# Side-chain swaps in a minibinder against a bacterial chalcone isomerase domain-containing protein

Target sequence: MNWKIPRIGTWGGISLLIAALGAMMALSAQASAAPWQQLRTVGQGEMNWLWFKLYDATFYSQSGRYQPGHYPQALTLTYARDIERDDLLTATAEEWQRLGLGSETQRQQWLGQLAVFWPDVAAGDTLTFYVDEAGVGHFWWQYKPLGTLPDPQFAAAFLAIWLADNSRDPALTRRLRGQL

Starting minibinder: MLEKFKKLKKELEESGSESEKAKELLSFMEDAIEYFEENGDSDPSRRLPYRVVKNEVMKIIKQ

The two are predicted to dock like this:
């Protein structure tokens, strides 16, 4: 009578290791997800002139509230038009000058750094500016990293284009700050 | 900005394009011209919209 010997198979152990490896690979893929997806929406709006839409904008923060300098934060622009890189750079320079942000030297250094990695954008493209806990700004195009500006003064100056009290578009600023 | 939009609108009209994009841009430039005629041409905040419209017009004219 030899049928009472229990078979303890190692098959379950091998299957668990394969499943664990697959789960680890899936978790690694999720860990490469865009970091602003972990943030809460503060507000959103459109940049229009007359009926001519330029882009949609969404502002994110850890708390879901507008708290200047409380990072992480993000701003996502979804373009409705094709815009050349040099026109994006020119518009950025014009807003910093109007706002009185940065010295002439700082602005030229920042624009030179942006010029290295900013693309031309097409309608439907998304450009995200993510500011981490250390105040380091990261640009993303779609869901791909573009480049980083580590100066915390840059991050504050760039966000101020949309979020300052004296922004070019106070109605959009109120919406992005979560105000109606 | 008024004279820039007038010039750009004339250039697109002279191209002879009948495309739907050309019609949309002509309509927008007419509204932009009306805006500046009614509100004055001292508002520099419209420079980016002009550059975007100019680039769209130039793509049509160069086709």
């Amino acid at each position: 009578m030899n049928w009472k010997i229990p078979r303890i198979g190692t098959w379950g152990g091998i299957s668990l290791l394969i499943a664990a490896l697959g789960a680890m690979m899936a978790l690694s893929a999720q860990a490469s997800a865009a970091p602003w997806q972990q943030l809460r929406t503060v507000g959103q709006g459109e940049m229009n002139w007359l009926w001519f839409k330029l882009y949609d904008a969404t502002f994110y923060s850890q708390s879901g509230r507008y708290q200047p300098g409380h990072y992480p934060q993000a701003l996502t622009l979804t373009y409705a038009r094709d815009i050349e890189r040099d026109d994006l750079l020119t518009a950025t320079a014009e807003e910093w000058q109007r706002l009185g942000l940065g010295s002439e030297t700082q602005r030229q250094q920042w624009l030179g750094q942006l010029a290295v990695f900013w693309p031309d954008v097409a309608a439907g493209d998304t450009l995200t500016f993510y500011v981490d806990e250390a105040g380091v700004g990261h640009f993303w195009w779609q869901y791909k990293p573009l480049g980083t500006l580590p100066d915390p003064q840059f991050a504050a100056a760039f966000l101020a284009i949309w979020l300052a009290d004296n922004s070019r578009d106070p109605a959009l600023t109120r919406r992005l700050r979560g105000q109606l | 900005m008024l004279e820039k939009f007038k010039k750009l609108k004339k250039e697109l009209e002279e191209s002879g394009s009948e495309s739907e994009k050309a019609k949309e841009l002509l309509s927008f430039m007419e509204d932009a011209i009306e805006y500046f005629e009614e509100n004055g041409d001292s508002d520099p905040s419209r420079r980016l919209p002009y550059r975007v419209v100019k680039n769209e017009v130039m793509k049509i004219i160069k086709q």

All structures and binding outcomes here are computed predictions rather than measurements.

## F to Q at position 28, E to D at position 56

Predicted affinity falls sharply relative to the starting parent sequence. Binder F28 lies against target W49, L50, W51 and F52, whereas glutamine retains only W51. The shorter D56 loses the salt bridge to target R81, so either swap could be responsible.

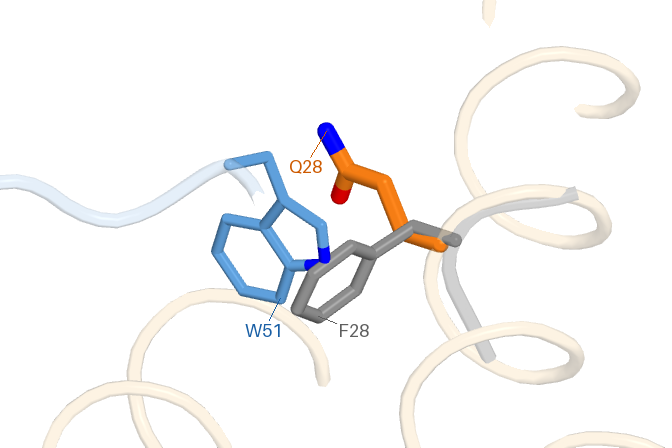
F to Q at position 28 near target W51, with the old binder overlaid on the new pose (old side chain gray, new orange, target blue). In every panel, a dashed line is a polar contact in that particular model; the description keeps to bonds found in a majority of the models.

## F to Y at position 28, R to N at position 46

These swaps are expected to reduce affinity. Tyrosine keeps target L50 and F52 but loses both tryptophans, perhaps because its hydroxyl fits poorly among nonpolar groups. Binder N46 only grazes target W49, where arginine rested.

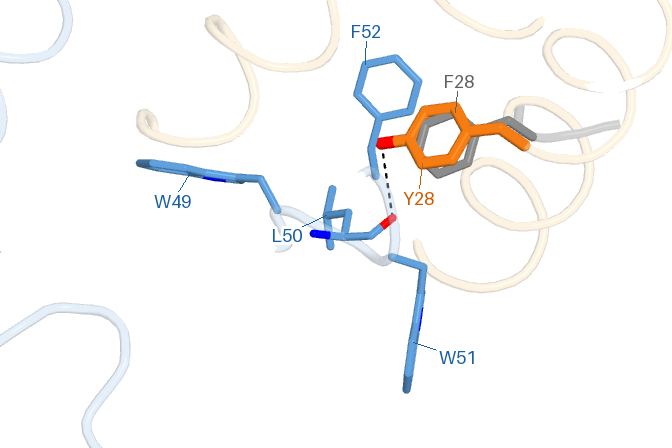
F to Y at position 28 among target W49, L50, W51 and F52.

## E to H at position 24, F to N at position 36

A large decrease in predicted affinity follows, and the binder cannot be placed reliably. In the parent sequence, E24 touches target W51 and F36 touches target W49. A small polar asparagine plausibly covers tryptophan less well than phenylalanine, although the histidine may also contribute.

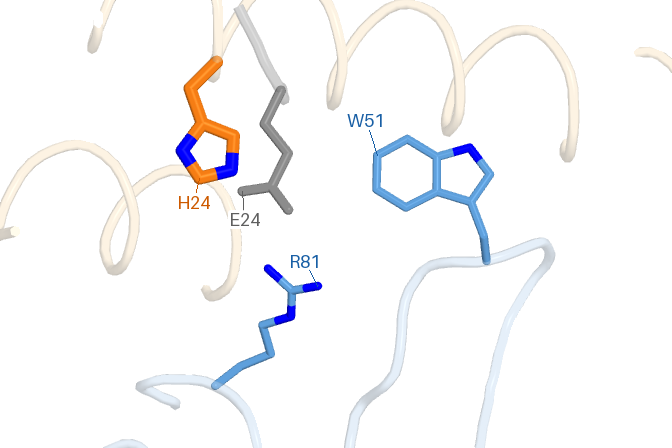
E to H at position 24, overlaid on the earlier pose, near target W51 and R81.

## F to L at position 28, V to Y at position 52, N to K at position 55

This design is expected to reduce affinity greatly. Binder V52 nestles among target F52, L54, R81 and I83. The bulkier tyrosine hydrogen-bonds to R81 but loses L54 and I83, and the pose shifts, suggesting crowding. Binder L28 contacts only target W51, while K55 gives up a hydrogen bond to target D87.

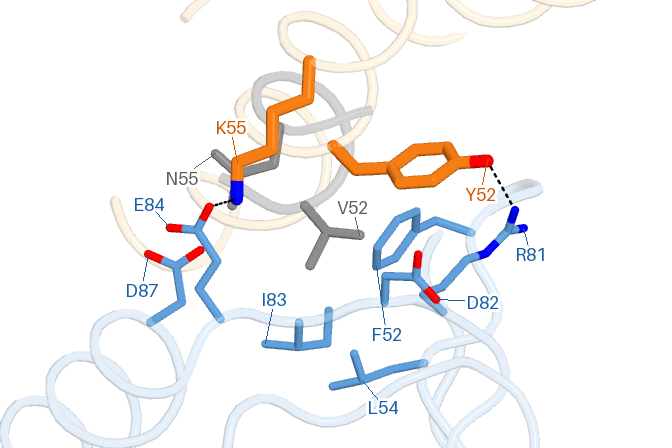
V to Y at position 52 and N to K at position 55, near target F52, R81, E84 and D87.

## P to V at position 49, N to R at position 55

Predicted affinity is essentially unchanged, so the parent sequence stays. Valine extends proline's contact with target W49 to F52 and L54, and arginine forms a salt bridge with target E84. These gains may be offset at target D87, which loses its polar bonds to binder positions 51 and 55.

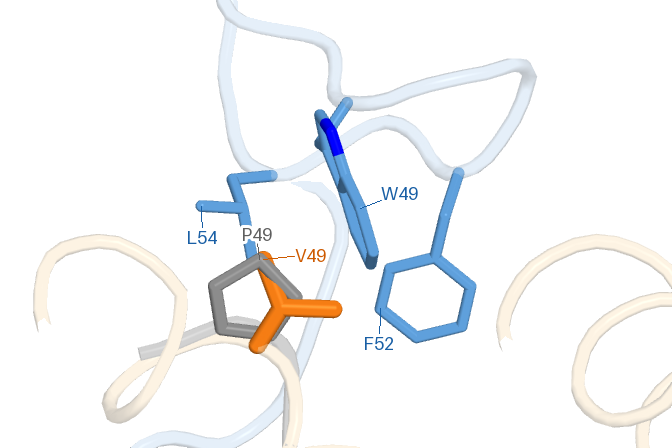
P to V at position 49 beside target W49, F52 and L54.

## P to W at position 44, R to N at position 46, V to S at position 52

Modelled affinity drops steeply, with no dependable pose. Serine is probably too small and polar to replace valine against target F52, L54 and I83. The other swaps alter residues near target R168 and W49, however, leaving the cause unresolved.

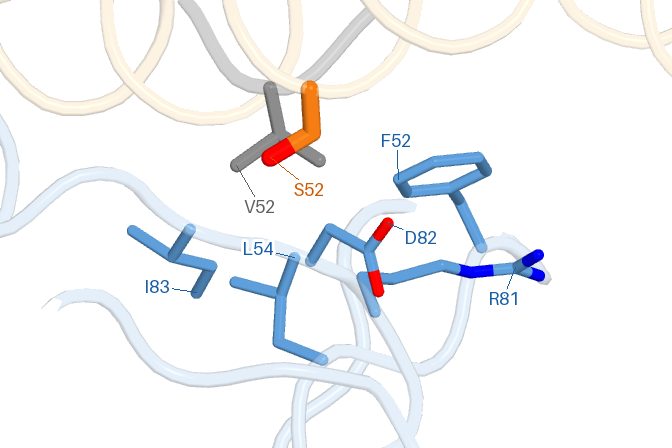
V to S at position 52 among target F52, L54, R81 and I83.

## R to Q at position 47, V to A at position 53

Together these swaps are expected to enhance affinity, and both enter the parent sequence. Glutamine surrenders a salt bridge to target E94, and alanine only brushes target F52, which valine pressed against. Binder P49 gains target L54, while N55 loses its hydrogen bond to target D87. Smaller side chains may let the third helix settle differently, but the contacts do not clearly explain the gain.

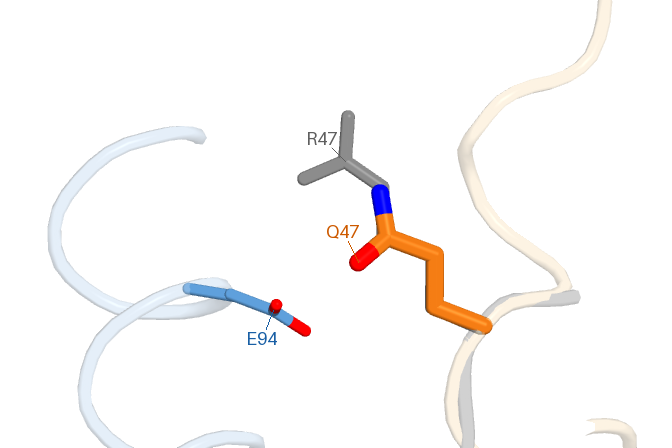
R to Q at position 47 beside target E94.

## F to Y at position 28, S to G at position 45

Against the new parent sequence, predicted affinity decreases greatly, and the binder's placement is uncertain. Glycine removes a hydroxyl that hydrogen-bonds to target R168 and may loosen the helix. Tyrosine at binder position 28 again accompanies a loss, though its effect is not isolated.

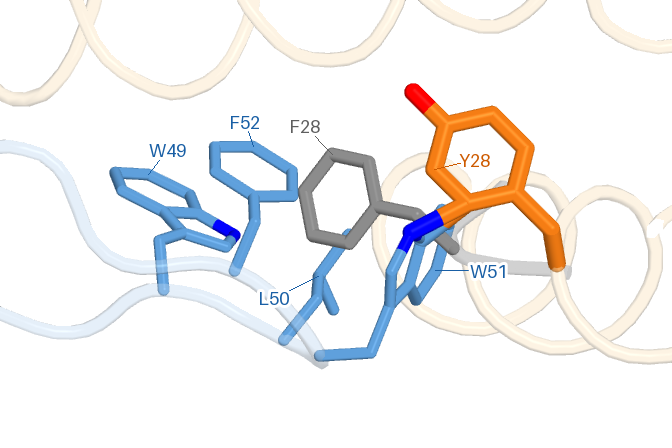
F to Y at position 28 beside target W49, L50, W51 and F52.

## K to E at position 21, E to D at position 24, R to M at position 46

Computed affinity decreases. Glutamate removes a positive charge near target R81 but makes no stable contact, and methionine preserves packing with target W49. The shorter D24 scarcely reaches target W51, and binder F5 and F28 lose target W49 and L50, respectively. Thinner packing may outweigh any relief of repulsion.

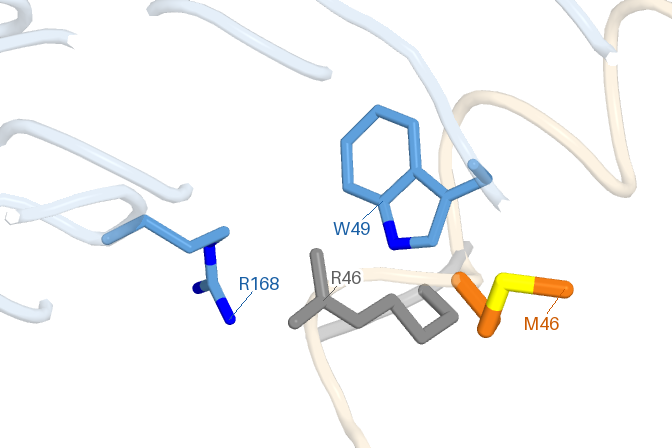
R to M at position 46 near target W49 and R168.

## F to E at position 5, R to S at position 46, Q to N at position 47

The expected result is much weaker affinity. Binder positions 5 and 46 both leave target W49, although N47 now meets it. Binder L48 trades target L54 and A91 for D87. Replacing phenylalanine with a charged group could also disturb packing between the binder's helices.

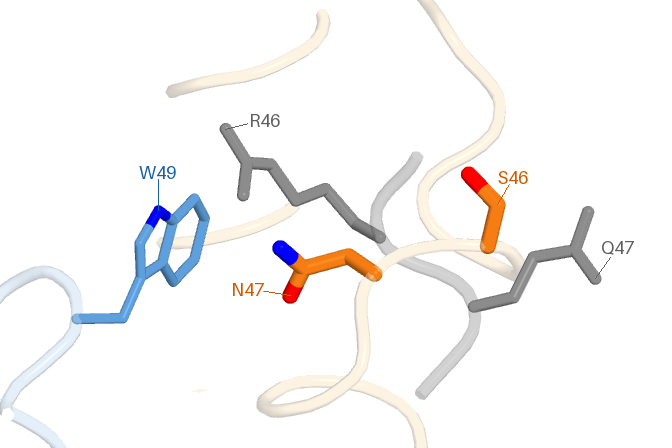
R to S at position 46 and Q to N at position 47 near target W49, with the old binder overlaid on the new pose.

## D to Y at position 31, R to Q at position 46, L to F at position 48

Predicted affinity declines markedly. Phenylalanine adds target I83 and D87 to leucine's contacts, glutamine hydrogen-bonds to target W49, and tyrosine rests on target L50 and W51. The added bulk may not compensate for losing aspartate's hydrogen bond to W51 and binder Y35's contact with W49.

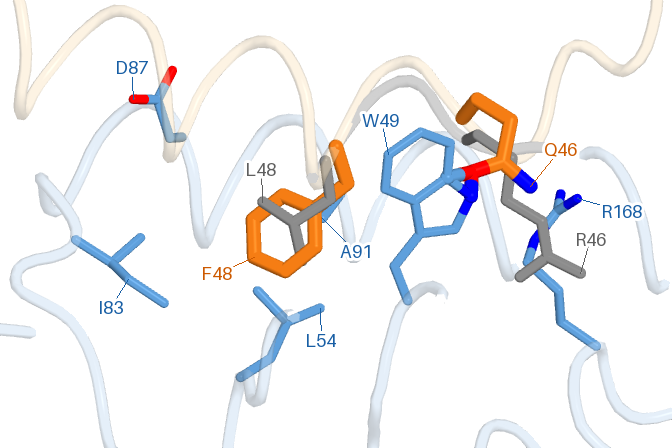
L to F at position 48 and R to Q at position 46, near target W49, L54, I83, D87 and A91.

## E to K at position 34, R to A at position 46, M to Q at position 58

Predicted affinity increases, and all three swaps join the parent sequence. Alanine still touches target W49, so that contact does not require a long side chain. Binder positions 34 and 58 have no persistent target contact before or after, and F28 loses target L50. The contacts leave the gain unexplained, though alanine's preference for helices might contribute.

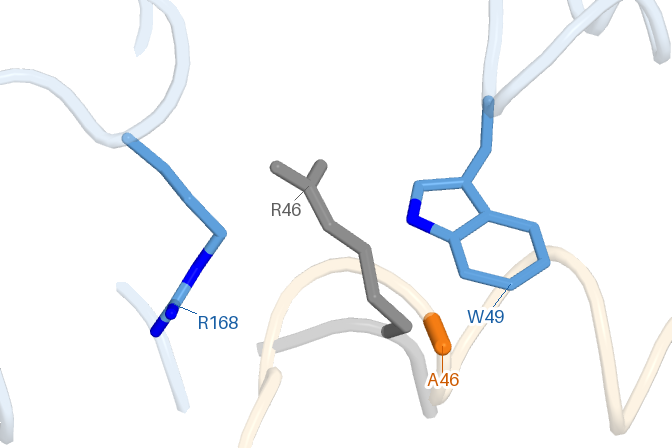
R to A at position 46 near target W49 and R168.

## S to G at position 45, P to A at position 49

Expected affinity holds about level, and neither swap is kept. Glycine loses serine's hydrogen bond to target W49 and most contact with target R168. Alanine retains W49 while exchanging target L54 for F52, apparently a comparable nonpolar contact.

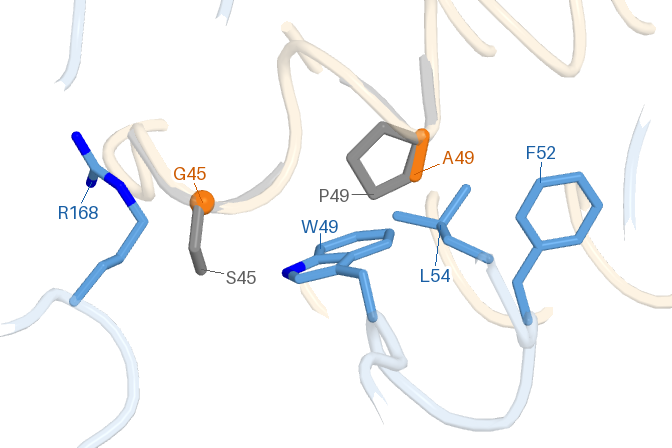
P to A at position 49 and S to G at position 45, near target W49, F52, L54 and R168.

## E to K at position 18, S to G at position 45, P to A at position 49

This combination is expected to reduce affinity severely, and no reliable pose emerges. It differs from the preceding design only at position 18, implicating the charge reversal in this background. Binder E18 lies in a loop without lasting target contact, so any explanation, such as altered electrostatics within the binder, is speculative.

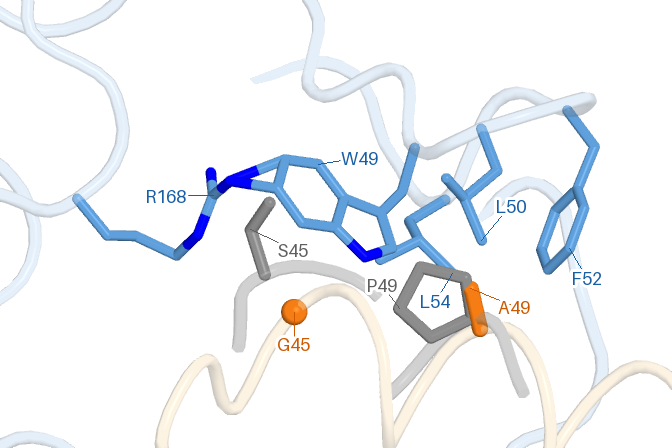
P to A at position 49 and S to G at position 45, beside target W49, L50, F52, L54 and R168.

## A to M at position 32, P to R at position 44

Modelled affinity is far lower. Methionine adds target L50 to alanine's contact with W49, but binder F36 loses that tryptophan, suggesting competition for space. Arginine makes no consistent contact where proline skimmed target R168, and their like charges may repel.

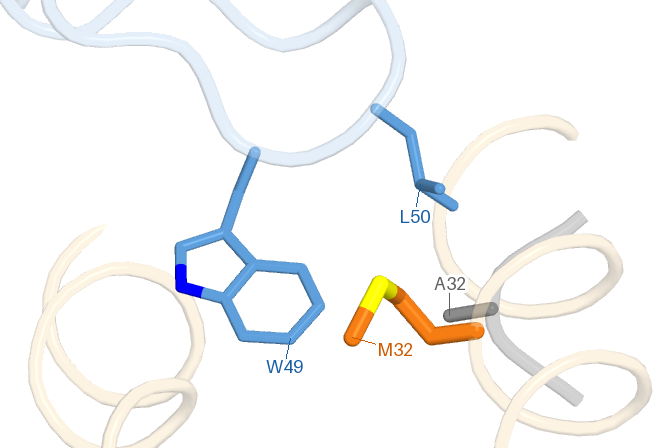
A to M at position 32 beside target W49 and L50.

## D to Y at position 43, P to I at position 49

These swaps bring a large fall in predicted affinity. Tyrosine replaces aspartate's hydrogen bond to target W49 with packing, and isoleucine adds target F52, while binder A46 loses W49. Designs with valine or alanine at binder position 49 are tolerated, so the lost hydrogen bond or isoleucine's greater bulk seems a likelier cause than removing proline.

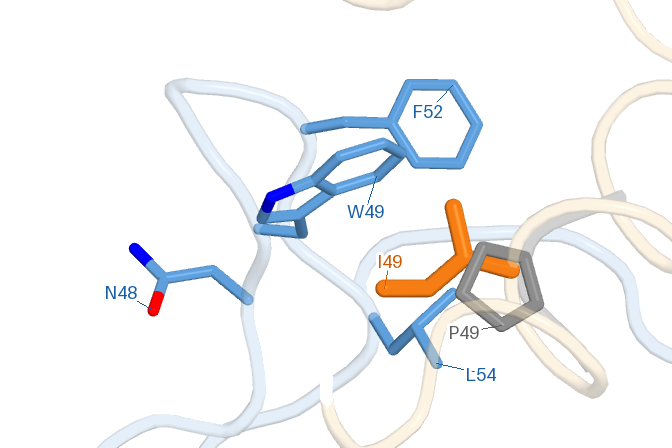
P to I at position 49 among target N48, W49, F52 and L54.

## What the target wants from a binder

The best design combines E to K at position 34, R to A at 46, R to Q at 47, V to A at 53 and M to Q at 58. Its interface is confidently modelled, and its predicted affinity far exceeds that of the start.

Final sequence: MLEKFKKLKKELEESGSESEKAKELLSFMEDAIKYFEENGDSDPSAQLPYRVAKNEVQKIIKQ

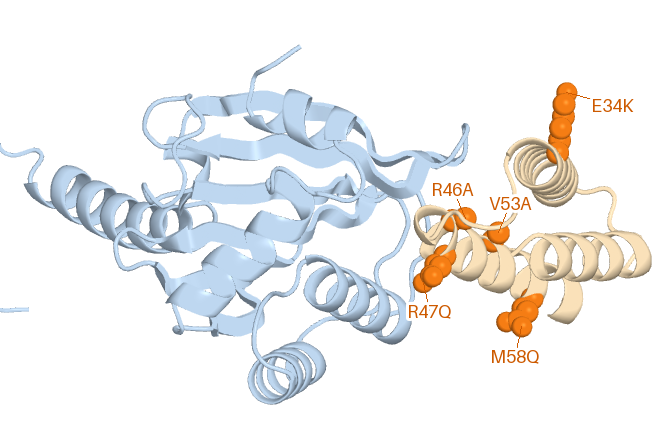
The final complex, with the target pale blue, the binder pale orange and changed side chains as orange spheres.

The predictions favor aromatic binder residues at 28, 35 and 36, with a small alanine at 32, covering the target's hydrophobic stretch from W49 to F52. Compact nonpolar residues at binder positions 48, 49 and 52 extend that cover to target L54, I83 and A91. Around them, binder D31 hydrogen-bonds to target W51, and D43 and S45 to target W49. Salt bridges join binder E24 and E56 to target R81, R51 to target D87 and E94, and K59 to target D82. Alanine suffices at binder positions 46 and 53.

The predictions disfavor replacing binder F28, putting polar residues at 5, 36 or 52, enlarging 31, 32, 43 or 48, and reversing the charge at 18. Most of these cautions rest on combined swaps, and they suggest that preserving fit around the target's tryptophans matters more than adding contacts.